The target was a nucleotidyltransferase substrate binding protein from Gammaproteobacteria: MIDYSDFENSLKNLQRYHEAYKGGKHLADSNDLEELAQMGLIQSFEVCYETILKALRRHLTEDLGVTDPGNGAKLMFRTAGDNGLLSKNLDRWLNYVDARNTTSHDYSLEKLLYVLELIPKFIADAIELYQAVTGIEWES

The starting binder was a nanobody, numbered here sequentially rather than by an antibody scheme: EVQLVESGGGLVQAGESLRLSCAASGSIADVNITGWYRQPPGKQREGVAAIIGPDLAVYAESVKGRFAISKANAKNTVYLQMNSLRPEDTAVYYCKVDTKRGSYWGQGTQVTVSS

Structure prediction before any mutation:
């Protein structure tokens, strides 16, 4: 039986941190804590993304019997889509792969803001994937 | 309105530790962002560490691995544990909380690290 707790916990954390970030009144007193908070959100996104990749690979191989889910993240998500796990969201998942690669290489402000804009949609899509692989309804 | 009072500053030698406290007049359980700033002599105030929501701690690169931020909601207190202090850590340290209603600052506490 696959342990989905890392996926579940990292997604809960990302959701909570994103809501706290948006809920806080970020007055223009200083950009330094804003920047630190943004880096923290991106780190939380990275953690959640990696737990998804690990859980998805195990689900495809152990529960669905896929012998070769693909080498690399994009092929794995394409395989997940072929197995009905992503609804119609494959293109968005491929964008999240690109976003994750961006956070590994270059921290320009433009790229950071792009990744931050994806986080709300990533959370929604990750909830759908969680429900698809576990059969458990997400409780916020 | 939340009032914040910092304490725990003082004069220490390089390599020593200090723990700063920031006592809040009201509950900090629901604050969105809690943080510490510092103002070195002759320089602009800079961010040191923050907690996002309940427990996501983030740090400026210059203090990562040496400083630890925490909060004790039952005591309405935010802490900054400062280890392996260096002369360049000399500053007035301020705590700040961001809520949905506004941002609130403490009055500051002086930390002086001698070589």

The site comprised helical stretches of the target carrying Y17, L33, L36, A37 and G40, plus an intervening loop around H26. The binder's CDR2 lay against the helices, while CDR1 and CDR3 met the loop. Nothing here was measured: structures and binding outcomes alike were computed. Each variant carried swaps in the binder, made on the best design so far, the parent.

The first variant combined D55→Y, Y59→V, D98→Y and T99→N. D55 had hydrogen-bonded to target Y17; the others grazed the target at L36, H26 and G24–K25, respectively. Introduced into the binder, these swaps badly compromised predicted affinity. No reliable pose emerged, so no single swap could be blamed.

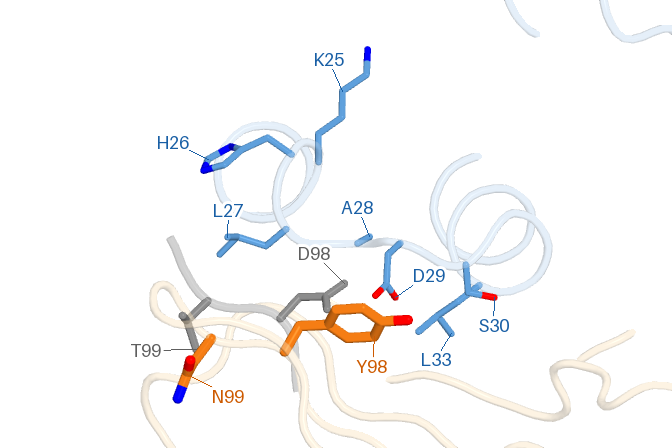
D98→Y and T99→N near target K25, H26 and L27, with old side chains gray, new ones orange and target residues blue. In every panel, a dashed line is a polar contact in that particular model; the description keeps to bonds found in a majority of the models.

Next, I33→V and L56→W replaced residues resting on target H26 and on target Y17 and G40, respectively. What they did, basically, was reduce predicted binding. The pose was uncertain; perhaps tryptophan was too bulky against the helices.

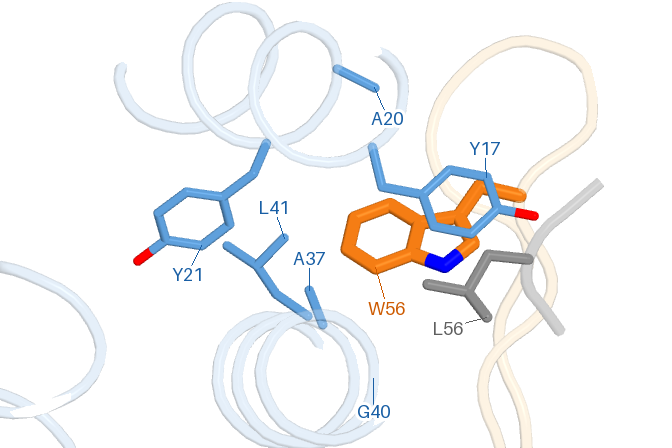
L56→W beside target Y17, A37 and G40.

V58→S changed a CDR2 valine lying against target L36. In silico, this variant's affinity improved greatly over the parent. Serine kept that contact and hydrogen-bonded to the backbone of L36, while binder A50 and K96 settled against target L36 and L33. A small hydroxyl probably anchored CDR2 in a way valine could not. This became the parent.

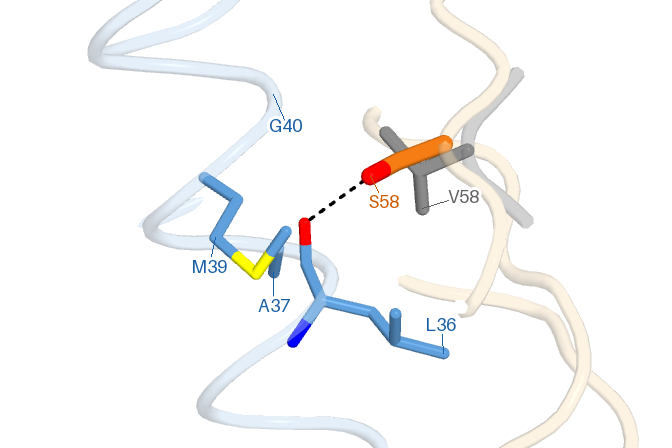
V58→S beside target L36 and A37.

In CDR3, D98→I replaced an aspartate skimming target G24, and G102→A a glycine with no steady partner. The pair made modelled binding stronger. I98 nestled against target G24, H26 and L27, while A102 only brushed H26. Binder N32 and G47 also gained hydrogen bonds to the target backbone at A20 and D32. Nonpolar packing on the loop was a likely contributor, though neither swap was tested alone. Both were carried forward.

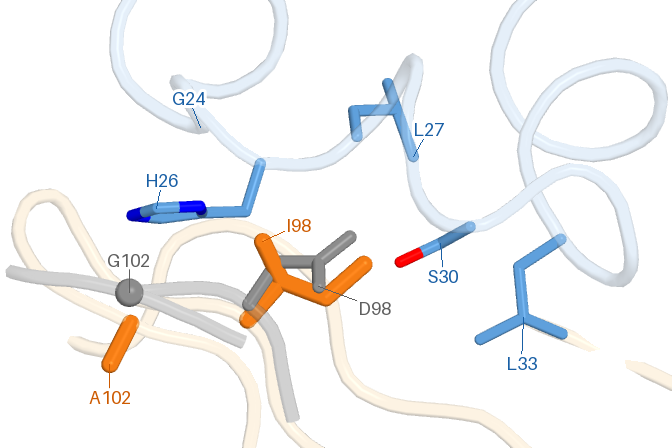
D98→I and G102→A near target G24, H26 and L27.

Then came N32→F, G35→S, L56→H and A57→V. N32 had bonded to target A20, L56 covered target Y17 and G40, and G35 and A57 grazed target L33 and Q43. Together, the swaps gave a severely compromised computed affinity. There was no dependable pose, although phenylalanine's side chain could not have kept asparagine's hydrogen bond.

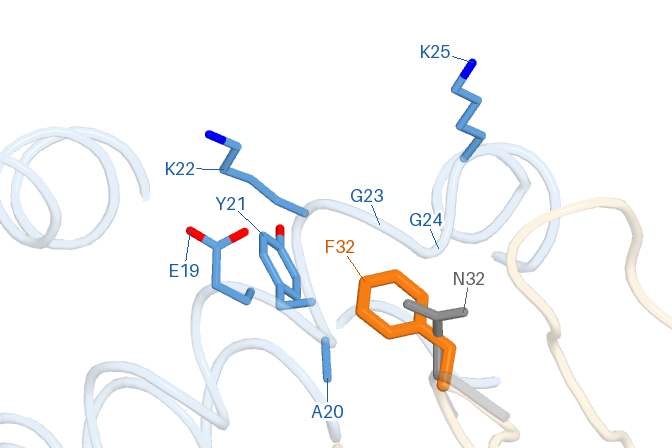
N32→F, laid onto the parent's pose, near target A20, G23 and G24.

I33→V was paired with D55→K. I33 now leaned on target L27, and D55 held target R16 by a salt bridge and Y17 by a hydrogen bond. Basically, the pair cut predicted binding sharply. The pose was unresolved, but a positive lysine facing arginine was a plausible cause.

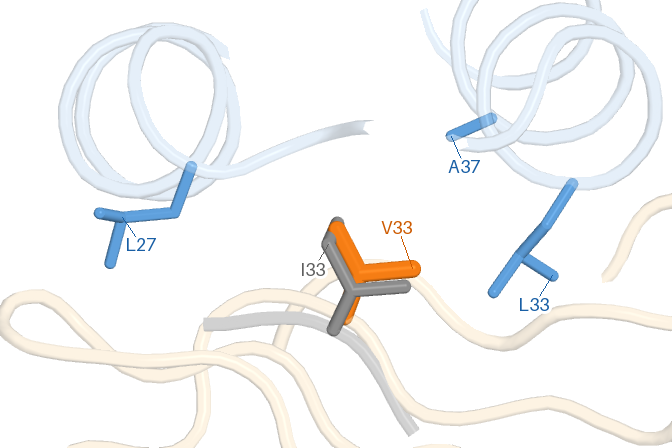
I33→V near target L27, L33 and A37.

G35→R, G53→D, T99→V and S103→N altered residues lightly touching the target: the glycines at L33 and A20, the others along the loop. In silico, affinity declined steeply relative to the parent. No convincing pose formed; possibly the glycine positions lacked room for charged side chains.

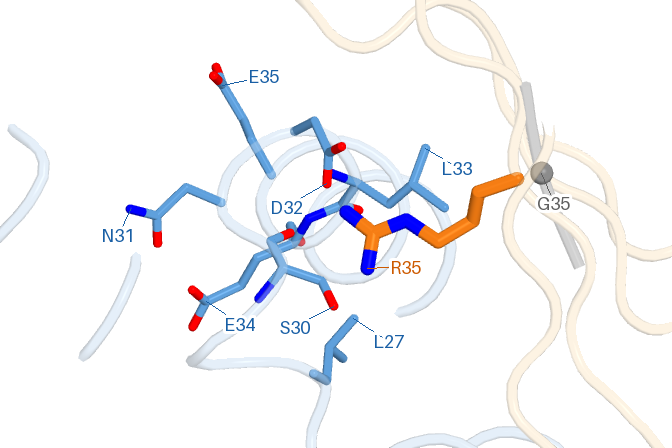
G35→R, laid onto the parent's pose, near target D32, L33 and E34.

A57→S and T99→L changed residues that skimmed target Q43 and target G23 through H26, respectively. They made predicted binding weaker. Neither new residue held a steady contact, though losing such faint touches explained little.

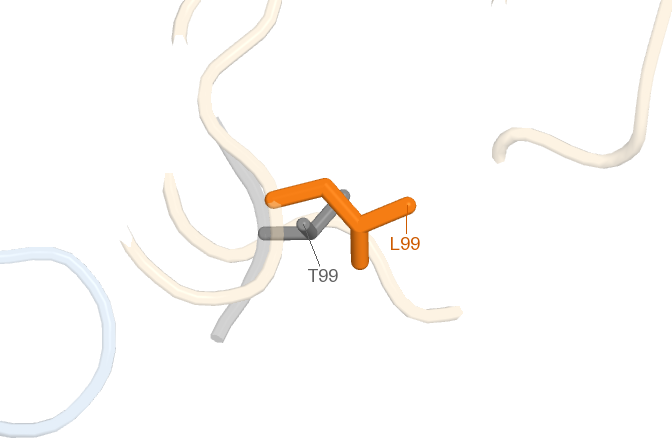
T99→L, with no target residue close enough to draw.

D55→A and A57→V replaced the partner of target R16 and Y17 and the alanine near target Q43. Introduced together, they compromised modelled affinity. A55 merely brushed Y17, and V57 still grazed Q43, which suggested that the lost salt bridge and hydrogen bond mattered.

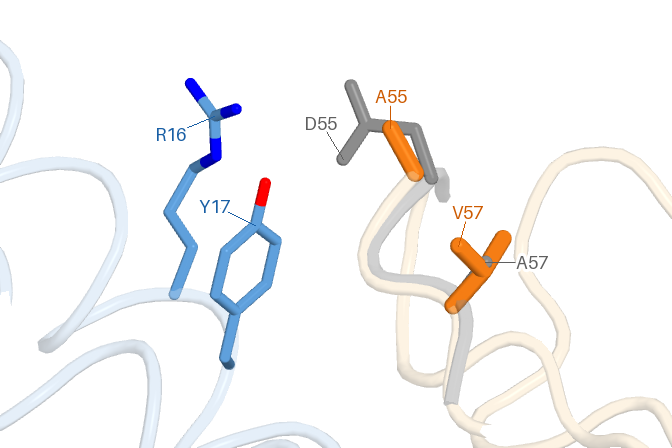
D55→A and A57→V, with target R16 and Y17.

N32→V came with I52→V. N32 had contacted target A20, G23 and G24, and I52 target Y17 and A37. What these swaps did was reduce expected binding. V52 additionally reached target A20 and Y21, but V32 rested on A20 without a hydrogen bond, and binder R45 lost its salt bridge to target D32. The polar losses may have outweighed the added packing.

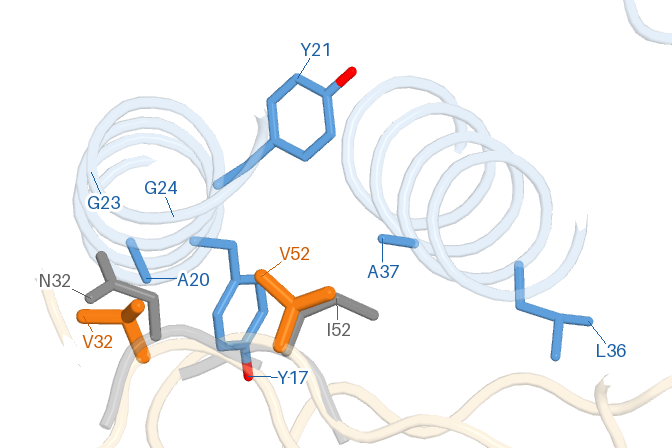
I52→V and N32→V near target Y17, A20, Y21 and A37.

K100→S shortened a CDR3 lysine that grazed target G23, K25 and H26. In silico, the variant's affinity fell below the parent's. Serine still brushed G23 and K25, but binder R45 and K96 lost their salt bridges to target D32, hinting at an indirect effect.

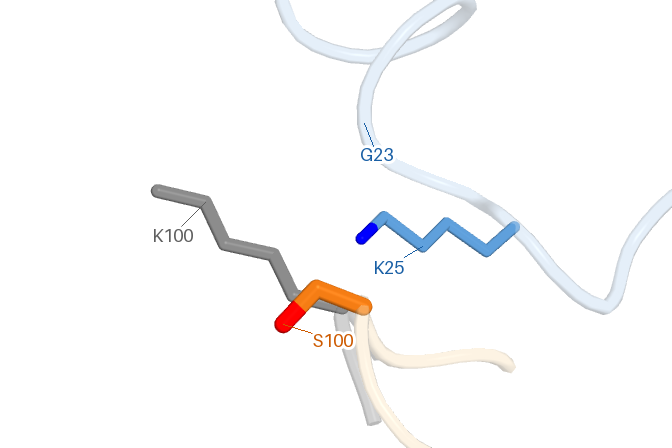
K100→S near target G23 and K25.

N32→I and L56→W replaced the asparagine bonded to target A20 and the leucine on target Y17 and G40. They made computed binding much weaker. With no trustworthy pose, a lost hydrogen bond plus crowding was only a guess.

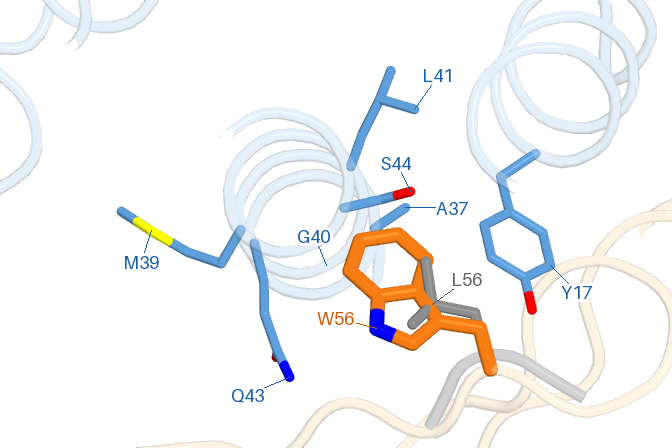
L56→W, laid onto the parent's pose, near target Y17 and G40.

T34→V changed a CDR1 residue with no lasting target contact. Introduced into the binder, it left predicted affinity essentially conserved. Valine made no steady contact either, probably why little changed, although binder S103 gained a hydrogen bond to target D29. The parent stayed.

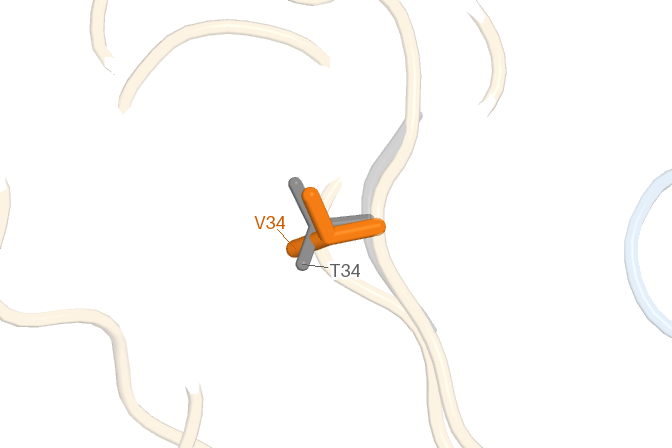
T34→V, with no target residue near enough to show.

D55→T and L56→Y altered neighbors that together engaged target R16, Y17 and G40. What they did, basically, was reduce modelled binding drastically. The pose was unclear; the missing charge, the larger ring or both could have been responsible.

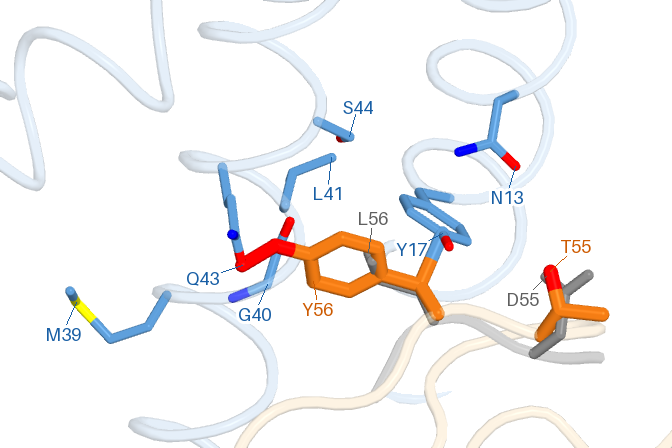
L56→Y and D55→T near target Y17, G40 and Q43.

Another variant carried I52→Y, L56→V, Y59→M and S103→Q. I52 and L56 had both pressed on target Y17, while Y59 grazed target L36, and S103 target H26 and S30. In silico, affinity dropped far below the parent's. The binder could not be placed reliably, perhaps because reshaping both aliphatic residues spoiled the fit around Y17.

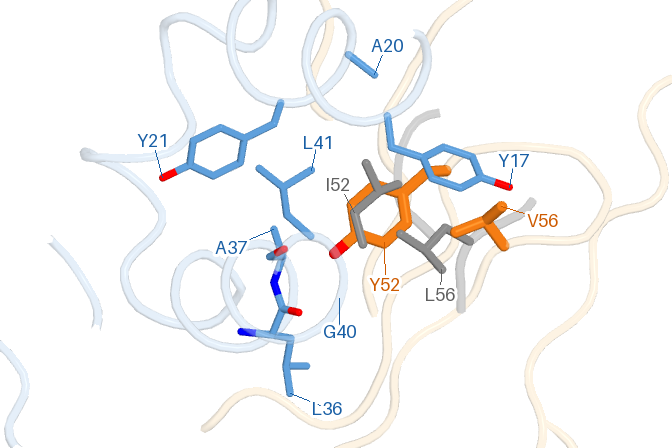
I52→Y and L56→V, laid onto the parent's pose, near target Y17, A37 and G40.

N32→Q and I33→V changed the CDR1 residues holding target A20 and L27. They made predicted binding weaker. V33 touched target L27 and L33. Q32 lay against target G23 and G24 but lacked the A20 hydrogen bond, and binder I98 lost its packing on G24. Glutamine's extra carbon may have misplaced the amide.

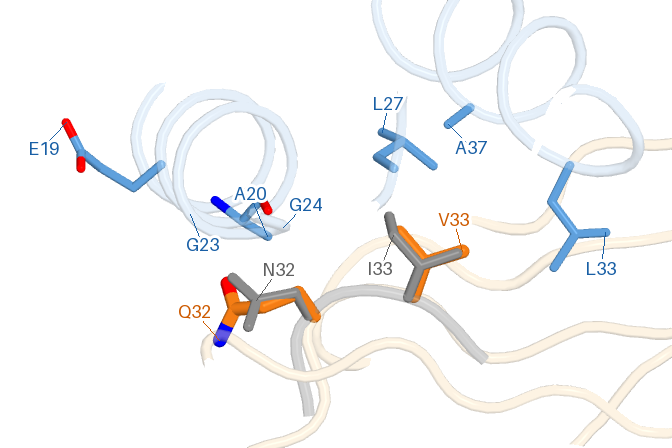
N32→Q and I33→V near target A20, G24, L27 and L33.

T34→V, I52→L, K100→S and R101→T came together. T34 had no steady partner, I52 sat on target Y17 and A37, K100 skimmed the target loop, and R101 made a backbone hydrogen bond to target H26. Introduced into the binder, they improved predicted affinity. L52 spread across target Y17, A20, Y21 and A37, while the other new residues touched only lightly. Binder S103 gained packing on target L27 as I98 lost it. Since T34→V alone had been neutral and K100→S unfavorable, the gain presumably came from I52→L, R101→T or the combination. V52 had reached the same target residues in a losing variant, so contacts alone did not settle it. All four swaps were kept.

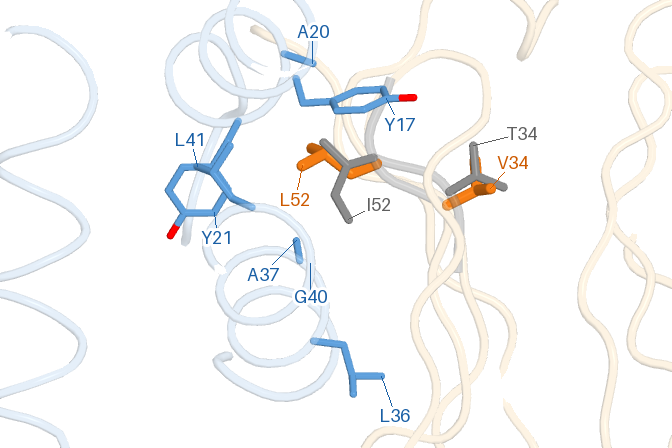
I52→L and T34→V, with target Y17, A20, Y21 and A37.

I33→M replaced an isoleucine now resting on target L33 and A37. Basically, it left computed binding about as it was. Methionine kept both contacts, suggesting room for another nonpolar side chain of similar size. The parent was retained.

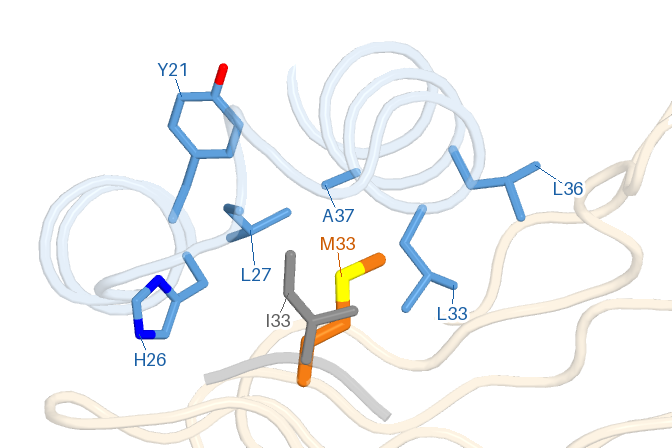
I33→M near target L27, L33 and A37.

The best design overall carried T34→V, I52→L, V58→S, D98→I, K100→S, R101→T and G102→A. It had a confidently modelled interface and was predicted to bind far better than the starting nanobody: EVQLVESGGGLVQAGESLRLSCAASGSIADVNIVGWYRQPPGKQREGVAAILGPDLASYAESVKGRFAISKANAKNTVYLQMNSLRPEDTAVYYCKVITSTASYWGQGTQVTVSS

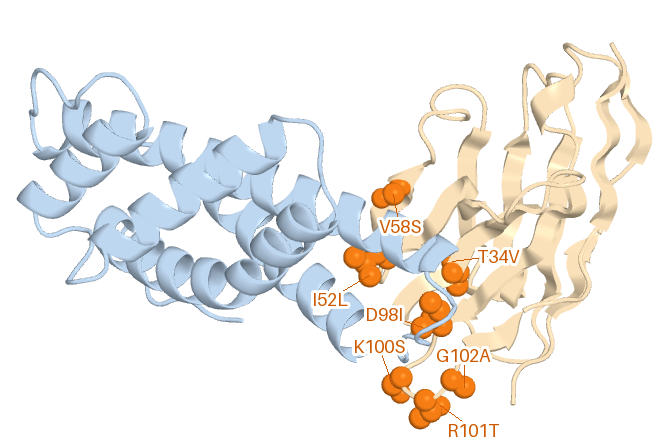
The final complex, with the target pale blue, the binder pale orange and the changed side chains as orange spheres.

So what did this target want? The predictions most clearly favored serine at binder position 58, bonding to the backbone of target L36. Nearby, they favored medium aliphatic side chains at 52 and 56 around target Y17, with aspartate at 55 hydrogen-bonding to it. Toward the loop, they favored asparagine at binder position 32 for the backbone of target A20, isoleucine or methionine at 33, and isoleucine at 98 alongside alanine at 102. Binder K96, never swapped, paired with target D32 and E34.

The predictions disfavored every variant that replaced binder N32, D55 or L56, including those with rings at 56, as well as those that trimmed I33 to valine or put charges at G35 and G53. Those swaps always came with others, so each warning remained an inference.